The starting design is a nanobody directed at a tetratricopeptide repeat family protein from Bacillaceae, possibly a single domain of it. All structures and binding effects described here are computed, and none is an experimental finding.

Target sequence: MEKLDEPDVHFMLGMSYYQLGSLPHALSSLKRAVELNGDDVDARFQYGLCLAQLEQVDEALNEFRQVVEKDKNHADAFFNLGVAYAYKDQVQLALDSFNQALDIQPGHMLAANGKKTIENALK

Starting nanobody: QVQLQESGGGLVQAGGSLRLSCAASGTTLLIISMGWYRQAPGKEREFVATIASDGRINYADSVKGRFTISRDNAKNTVYLQMNSLKPEDTAVYYCAVDMLGFTPRTYWGQGTQVTVSS

The predicted pose of the binder on its target:
Amino acid sequence: MEKLDEPDVHFMLGMSYYQLGSLPHALSSLKRAVELNGDDVDARFQYGLCLAQLEQVDEALNEFRQVVEKDKNHADAFFNLGVAYAYKDQVQLALDSFNQALDIQPGHMLAANGKKTIENALK
Amino acid sequence: QVQLQESGGGLVQAGGSLRLSCAASGTTLLIISMGWYRQAPGKEREFVATIASDGRINYADSVKGRFTISRDNAKNTVYLQMNSLKPEDTAVYYCAVDMLGFTPRTYWGQGTQVTVSS
């Protein structure tokens, strides 16, 4: 790593660690990218995904909420919000999040599956 | 995280019956399906039965008509009623739960031994 304070370098390094499954290193790099550029929606979303994979659900939820506050059309972030709420047993918030993902992208297969899974669990 | 607690295995004479149970706890809202696999000594783990959250049921051909899978949604518990047991059914039986999570994943129980004597 040649340049420690460039957000794009940290983001690219974090994505590489993430793709390789080195989640603690990915987390550290993505956190740095978000710290250096807090308005980078892509970096924040990937940081949230990394937190989610490490089962840090409360932290992931916080990051996904910030993503959708800055990008109201981020269907994948709404899907991941729904999953985070479901982990916390917050049924209606999970359903609302999956529905928002589907409103943005009607073909969002993971959100449709999440909604159906929760609905079936409630039968 | 989901945790699985299996019970009901044991030793039984051929022609007898056993009922296996597997209770899921923790993060259960995203369970897609629950089921049973088995592994006999020296063999690969093989499918036995599944029940999806929508009620769809599948059985391996070798157990059709003898085994019945069922689910109690309120308890997040899956059951395998095993009737007309044969020595060939001897195996460690594993509960398996498919989760829709941030990434789809299967969780496995620790296994319960079923031994069917001639």

Numbering runs sequentially along each chain rather than by an antibody scheme, and mutations are always in the binder.

The nanobody rests on the target's helices through two loops. In CDR1, T27 lies against target Y87, L29 against target A86 and V91, and L30 against target V83, A86, Y87 and I118. In CDR3, L100 meets target N113, while F102 covers target A52, N80, V83, A84 and Y87. This design is the current lead until a variant replaces it.

## Round 1

Q: What do L30→F in CDR1 and D54→S in CDR2 do?

A: The variant is predicted to bind far worse and is dropped. It cannot be placed reliably on the target. Phenylalanine may be too bulky for L30's hydrophobic site, but the loss of D54, which grazes target N120, could also matter.

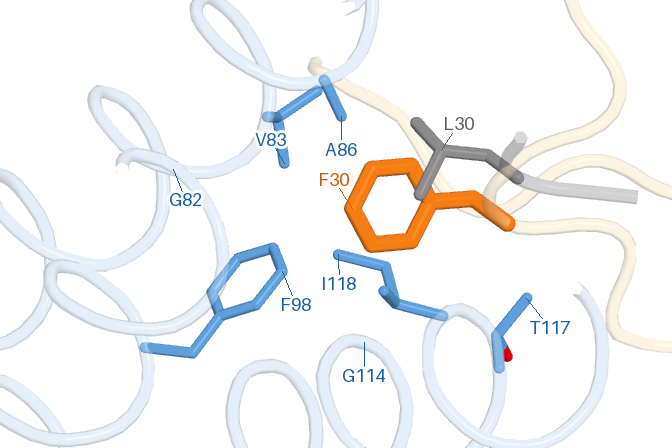
L30→F near target V83, A86 and I118, with the old side chain gray, the new one orange and target residues blue. The close-ups each come from a single predicted structure, whose polar contacts are dashed; only those that persist from model to model count as bonds in the text.

## Round 2

Q: How does L30→I fare alongside R105→F in CDR3?

A: Predicted affinity is far lower, so the lead stays. The binding mode becomes uncertain. Isoleucine branches closer to the backbone than leucine and may fit differently, while R105→F removes a positive charge near target E55. Either could be responsible.

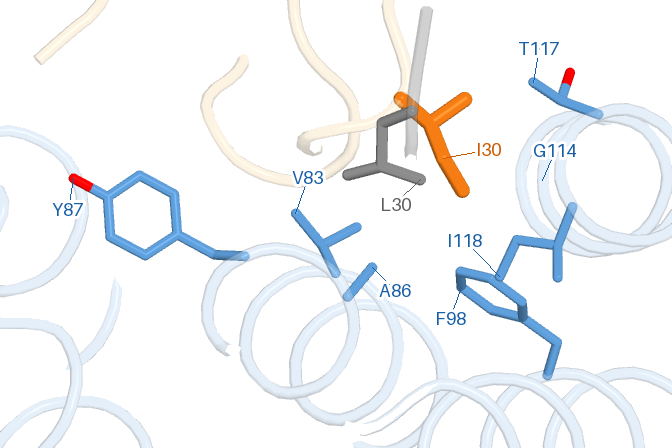
L30→I beside target V83, A86, Y87 and I118.

## Round 3

Q: What happens with G101→L alone, in CDR3?

A: Predicted binding is weaker, and glycine is kept. G101 only skims target F79, V83 and Y87. Leucine settles against Y87 and binder T103 gains a hydrogen bond to target Q53, but binder F102 loses its contact with Y87. The added side chain seems to disturb its neighbours in the loop.

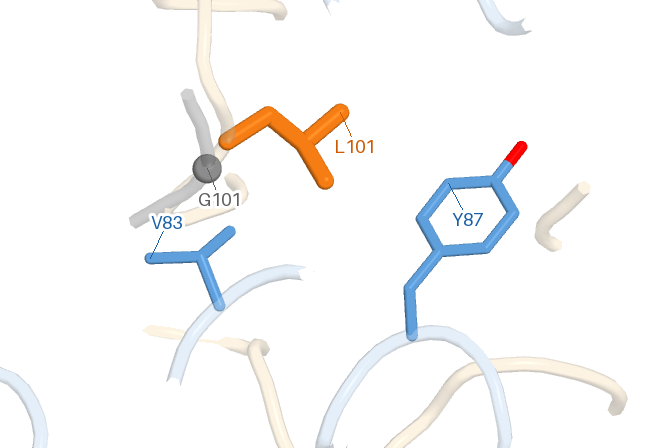
G101→L next to target V83 and Y87.

## Round 4

Q: What is the effect of I32→V in CDR1?

A: Predicted affinity is about the same, and the lead is unchanged. Both side chains just brush target T117, so isoleucine's extra carbon apparently contributes little.

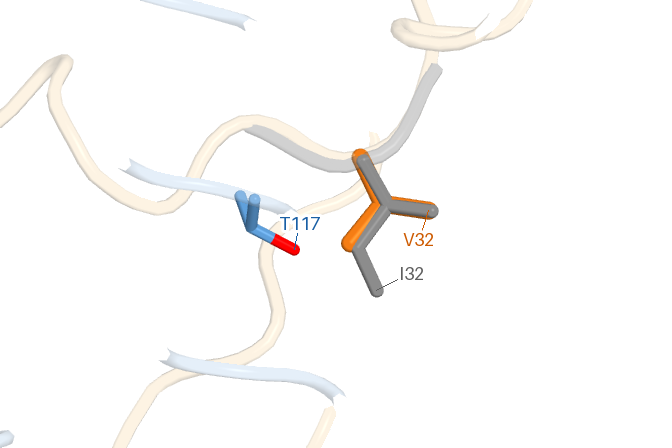
I32→V beside target T117.

## Round 5

Q: What comes of combining T27→F, S53→G, G101→S and T103→H, across all three CDRs?

A: The combination comes out behind in the prediction and is set aside. It has no dependable docked structure. T27's place against target Y87 must now hold a large ring, and position 101 again gains a side chain. S53 and T103 had only faint contacts, with target N120 and Q53 respectively. No single cause can be picked out.

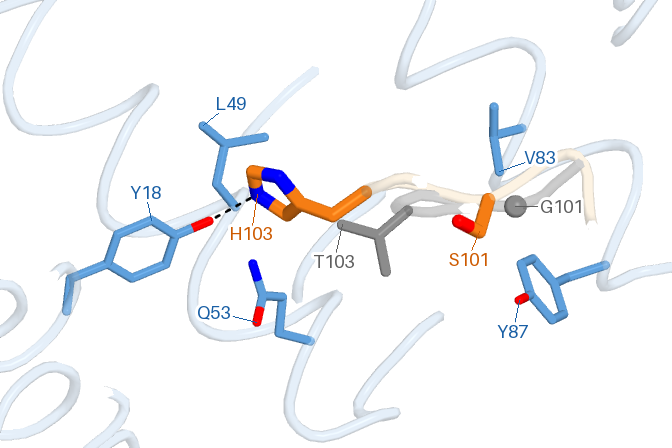
T103→H and G101→S with target Q53, V83 and Y87.

## Round 6

Q: How do D54→S and G101→I work out together?

A: They are predicted to bind far worse and are not kept. No clear binding arrangement emerges. A branched residue in place of flexible glycine may strain CDR3, consistent with round 3, though the change near target N120 at binder position 54 may share the blame.

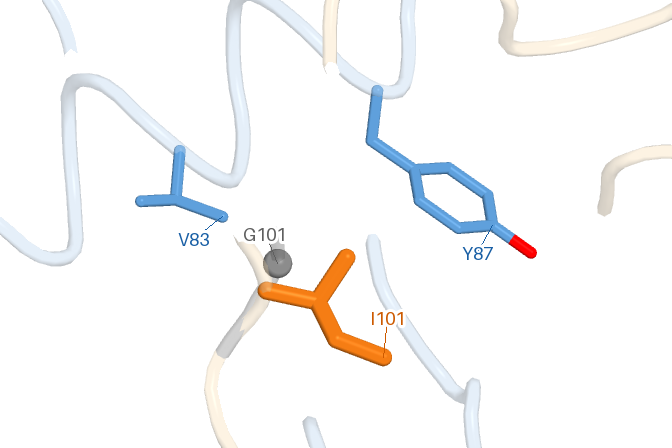
G101→I next to target V83 and Y87.

## Round 7

Q: What follows from I32→E in CDR1 with M99→R in CDR3?

A: Predicted affinity is higher, and this variant becomes the current lead. Where I32 hardly reached target T117, E32 hydrogen-bonds to it. M99 had no consistent partner, but R99 forms a salt bridge with target E55 and both hydrogen-bonds to and leans on target Y87. Binder framework residue N73 also gains a hydrogen bond to the backbone of target N120 and a contact with target A121.

Two underused hydrophobic side chains have given way to charged ones that suit nearby polar groups. That probably explains the gain, although their separate shares are unknown.

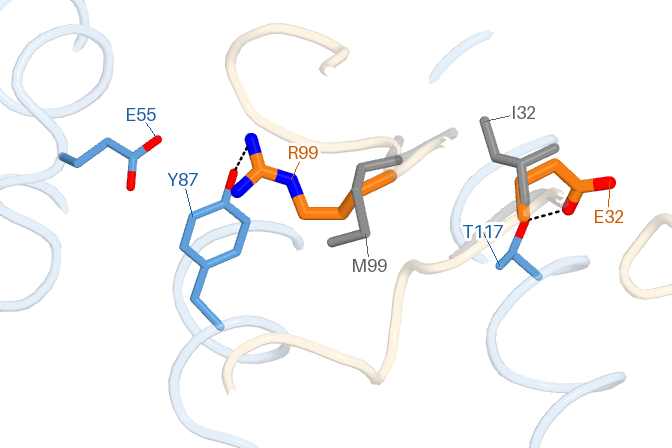
M99→R and I32→E with target E55, Y87 and T117.

## Round 8

Q: What if the reversions E32→I and R99→M are joined by S53→N and I57→T in CDR2?

A: Predicted binding is far weaker, so E32 and R99 stay. The bonds they made to target T117, E55 and Y87 disappear. In the lead, S53 hydrogen-bonds to target N120, whereas asparagine only grazes N120 and T117. Binder L30 also loses target Y87, and binder N73 loses both its contacts. Position 57 stays off the interface, so the dismantled polar network is the likelier cause.

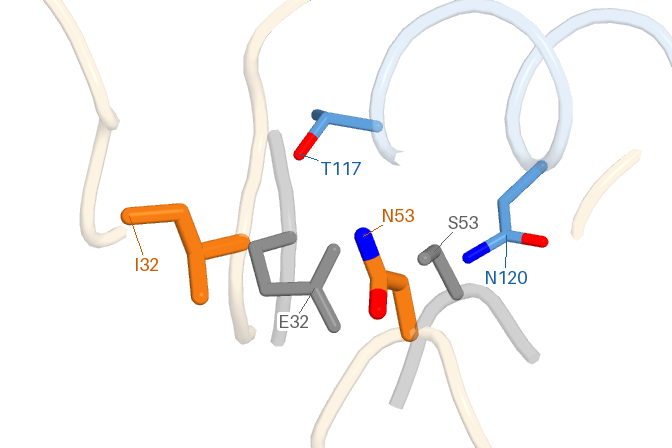
S53→N and E32→I near target T117 and N120.

## Round 9

Q: How do T103→I and Y107→W, both in CDR3, perform?

A: The pair is predicted to bind worse and is not adopted. Isoleucine sits more fully against target Q53 than threonine did, while tryptophan loses tyrosine's light touch on target E55. These small shifts do not clearly explain the decline.

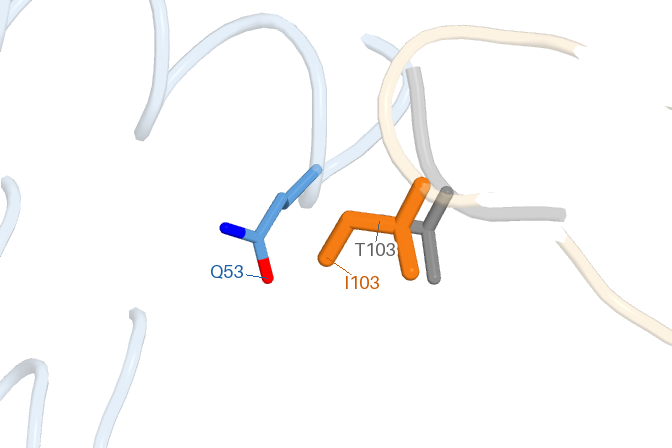
T103→I beside target Q53.

## Round 10

Q: What results from L30→P with G101→Y?

A: This variant comes out far behind in the prediction and is discarded. Its position on the target is unresolved. Proline shortens the side chain that reached target V83, A86, Y87 and I118 and constrains the backbone, while tyrosine puts a large ring where there was only hydrogen. Both are plausible liabilities.

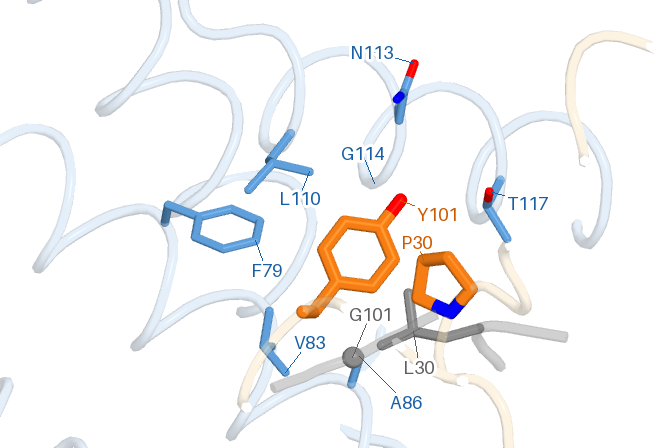
G101→Y and L30→P with target F79, V83, A86 and G114.

## Round 11

Q: What about E32→L and T103→I, together with I57→T and N58→K in CDR2?

A: Predicted affinity is far lower, and the lead holds. No trustworthy complex is obtained. Leucine cannot make E32's hydrogen bond to target T117, and I57 and N58 had no regular target partners to lose. T103→I is also present, however, so position 32 cannot be singled out.

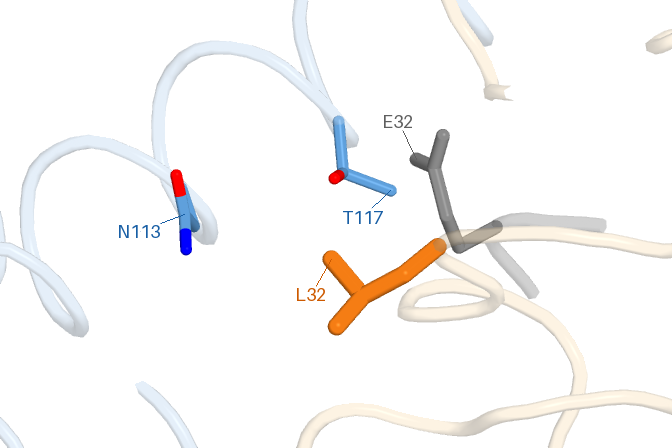
E32→L near target N113 and T117.

## Round 12

Q: What does T103→I do by itself?

A: It is predicted to bind far worse, so threonine remains. Isoleucine again rests against target Q53, which threonine only brushes. The contacts do not account for the drop, and they show that closer contact need not mean stronger predicted binding.

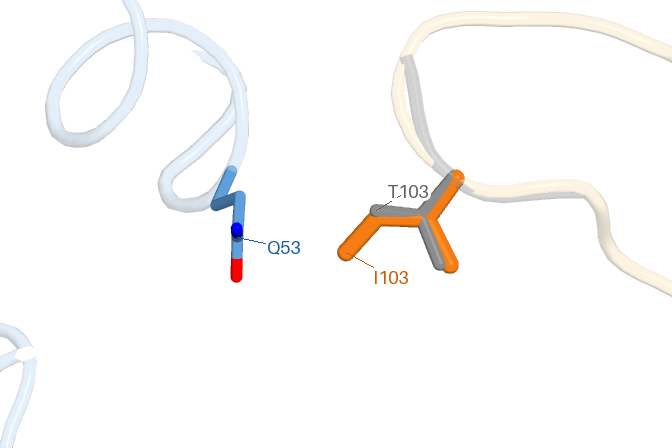
The single mutation T103→I beside target Q53.

## Round 13

Q: What happens when T27→S and F102→Q accompany T103→I and Y107→W?

A: The variant comes out ahead in the prediction and takes over as the current lead. S27 keeps the contact with target Y87. Q102 gives up phenylalanine's broad footprint, instead lying against target L49 and hydrogen-bonding to target N80. I103 now meets target Y18, and W107 rests on target E55. Elsewhere, binder Q1 reaches target E55 and binder L30 adds target F98 and G114, while binder N73 lets go of target A121.

The mutations at 103 and 107 lost in round 9, so the difference lies with T27→S, F102→Q or both. Glutamine may let CDR3 reseat in a way that accommodates isoleucine, but no variant tests that alone.

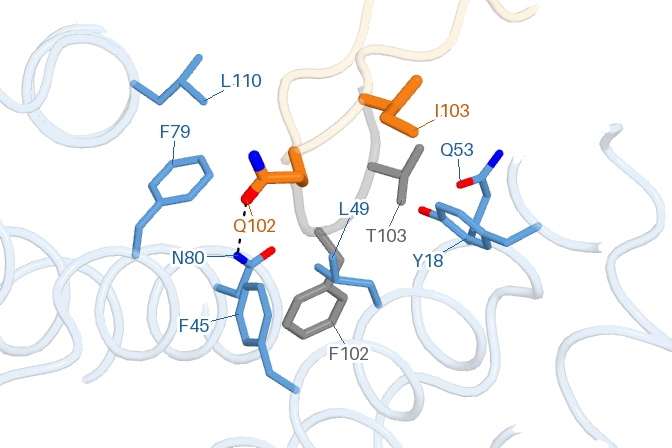
F102→Q and T103→I with target Y18, L49, Q53 and N80, the old binder laid onto the new pose.

## Round 14

Q: What is the effect of P104→I in CDR3?

A: Predicted binding is stronger, making this the current lead. Neither proline nor isoleucine holds a lasting contact with the target, but binder I103 now presses on target Q53 and binder S53 on target N120. The benefit is probably indirect, with the loss of proline's rigid ring letting the loop settle differently.

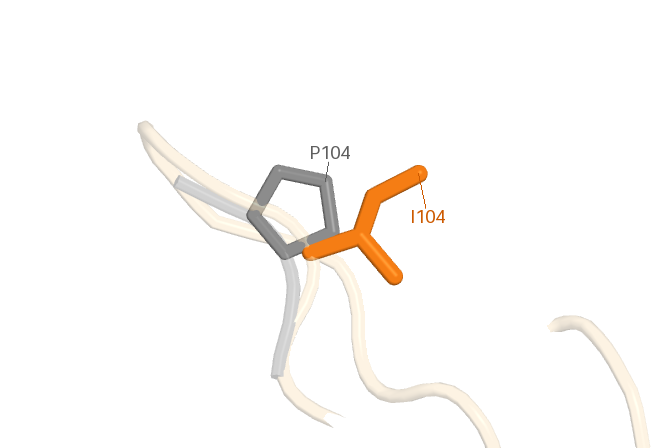
P104→I, with no target residue close enough to be drawn.

## Round 15

Q: How do S27→T, L29→F, D54→N and L100→M fare as a set?

A: The set is predicted to bind far worse and is rejected. Its docking is uncertain. In the lead, L29 fits against target A86, V91 and I118, while L100 touches target N113 and T117 and bonds to target Y87 through its backbone. Reshaping these leucines may spoil the fit, though the other two mutations cannot be excluded.

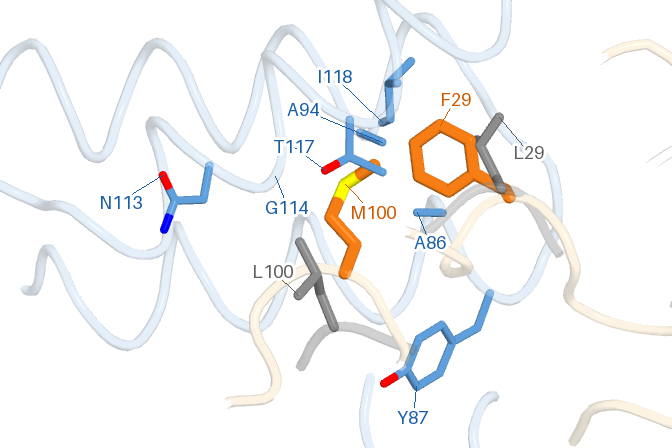
L29→F and L100→M with target A86, Y87, N113 and I118, the variant laid onto the earlier design's pose.

## Round 16

Q: What comes of L29→W and L30→V in CDR1, with S53→L and D54→R in CDR2?

A: Predicted affinity is far lower, and the lead stands. No credible placement is found. One hydrophobic anchor grows and the other shrinks, the hydroxyl that bonded to target N120 is removed, and a nearby binder charge is reversed. Any of these could contribute.

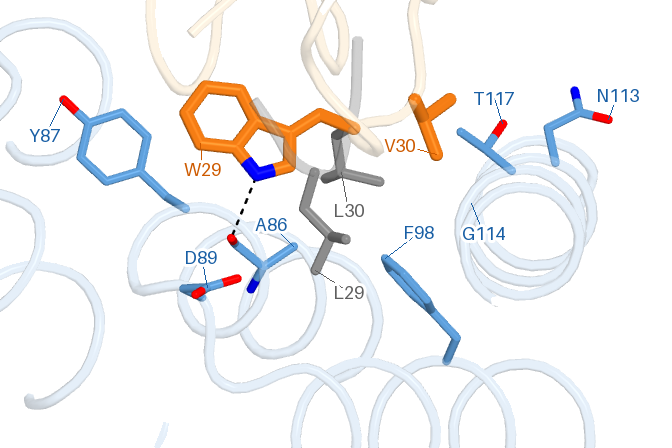
L29→W and L30→V near target A86, Y87, F98 and G114.

## What this target wants

The best design is the one from round 14, which carries T27→S, I32→E, M99→R, F102→Q, T103→I, P104→I and Y107→W. It is predicted to bind far better than the start, and its interface is modelled with confidence.

Final nanobody: QVQLQESGGGLVQAGGSLRLSCAASGSTLLIESMGWYRQAPGKEREFVATIASDGRINYADSVKGRFTISRDNAKNTVYLQMNSLKPEDTAVYYCAVDRLGQIIRTWWGQGTQVTVSS

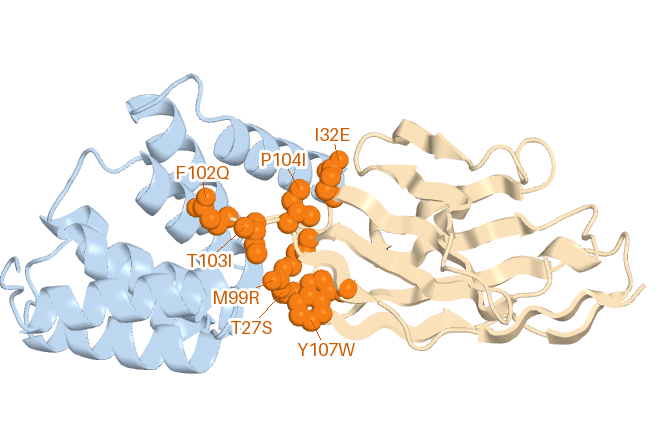
The whole final complex, with the target pale blue, the binder pale orange and the side chains that differ from the start as orange spheres.

The predictions favor a hydrophobic centre supported by well-matched polar groups. Binder L29 and L30 cover the patch formed by target V83, A86, Y87, V91, F98 and I118, and binder L100 lies on target N113 and T117. Target Y87 is a hub, also engaged by binder S27, R99 and the backbone of L100.

Around that centre, the favored design offers positive charge to target E55 through R99 and R105, with Q1 and W107 alongside. It supplies hydrogen-bond partners for target T117 (binder E32), N120 (binder S53 and N73) and N80 (binder Q102). Isoleucine at binder 104 helps in the model, apparently through loop shape, whereas isoleucine at 103 is favored only in the company of the other round 13 mutations.

The predictions argue against adding a side chain at binder G101 or stripping out the polar network. Every variant that altered binder L29, L30 or D54 also came out far behind, so these are best preserved, although none was ever changed alone.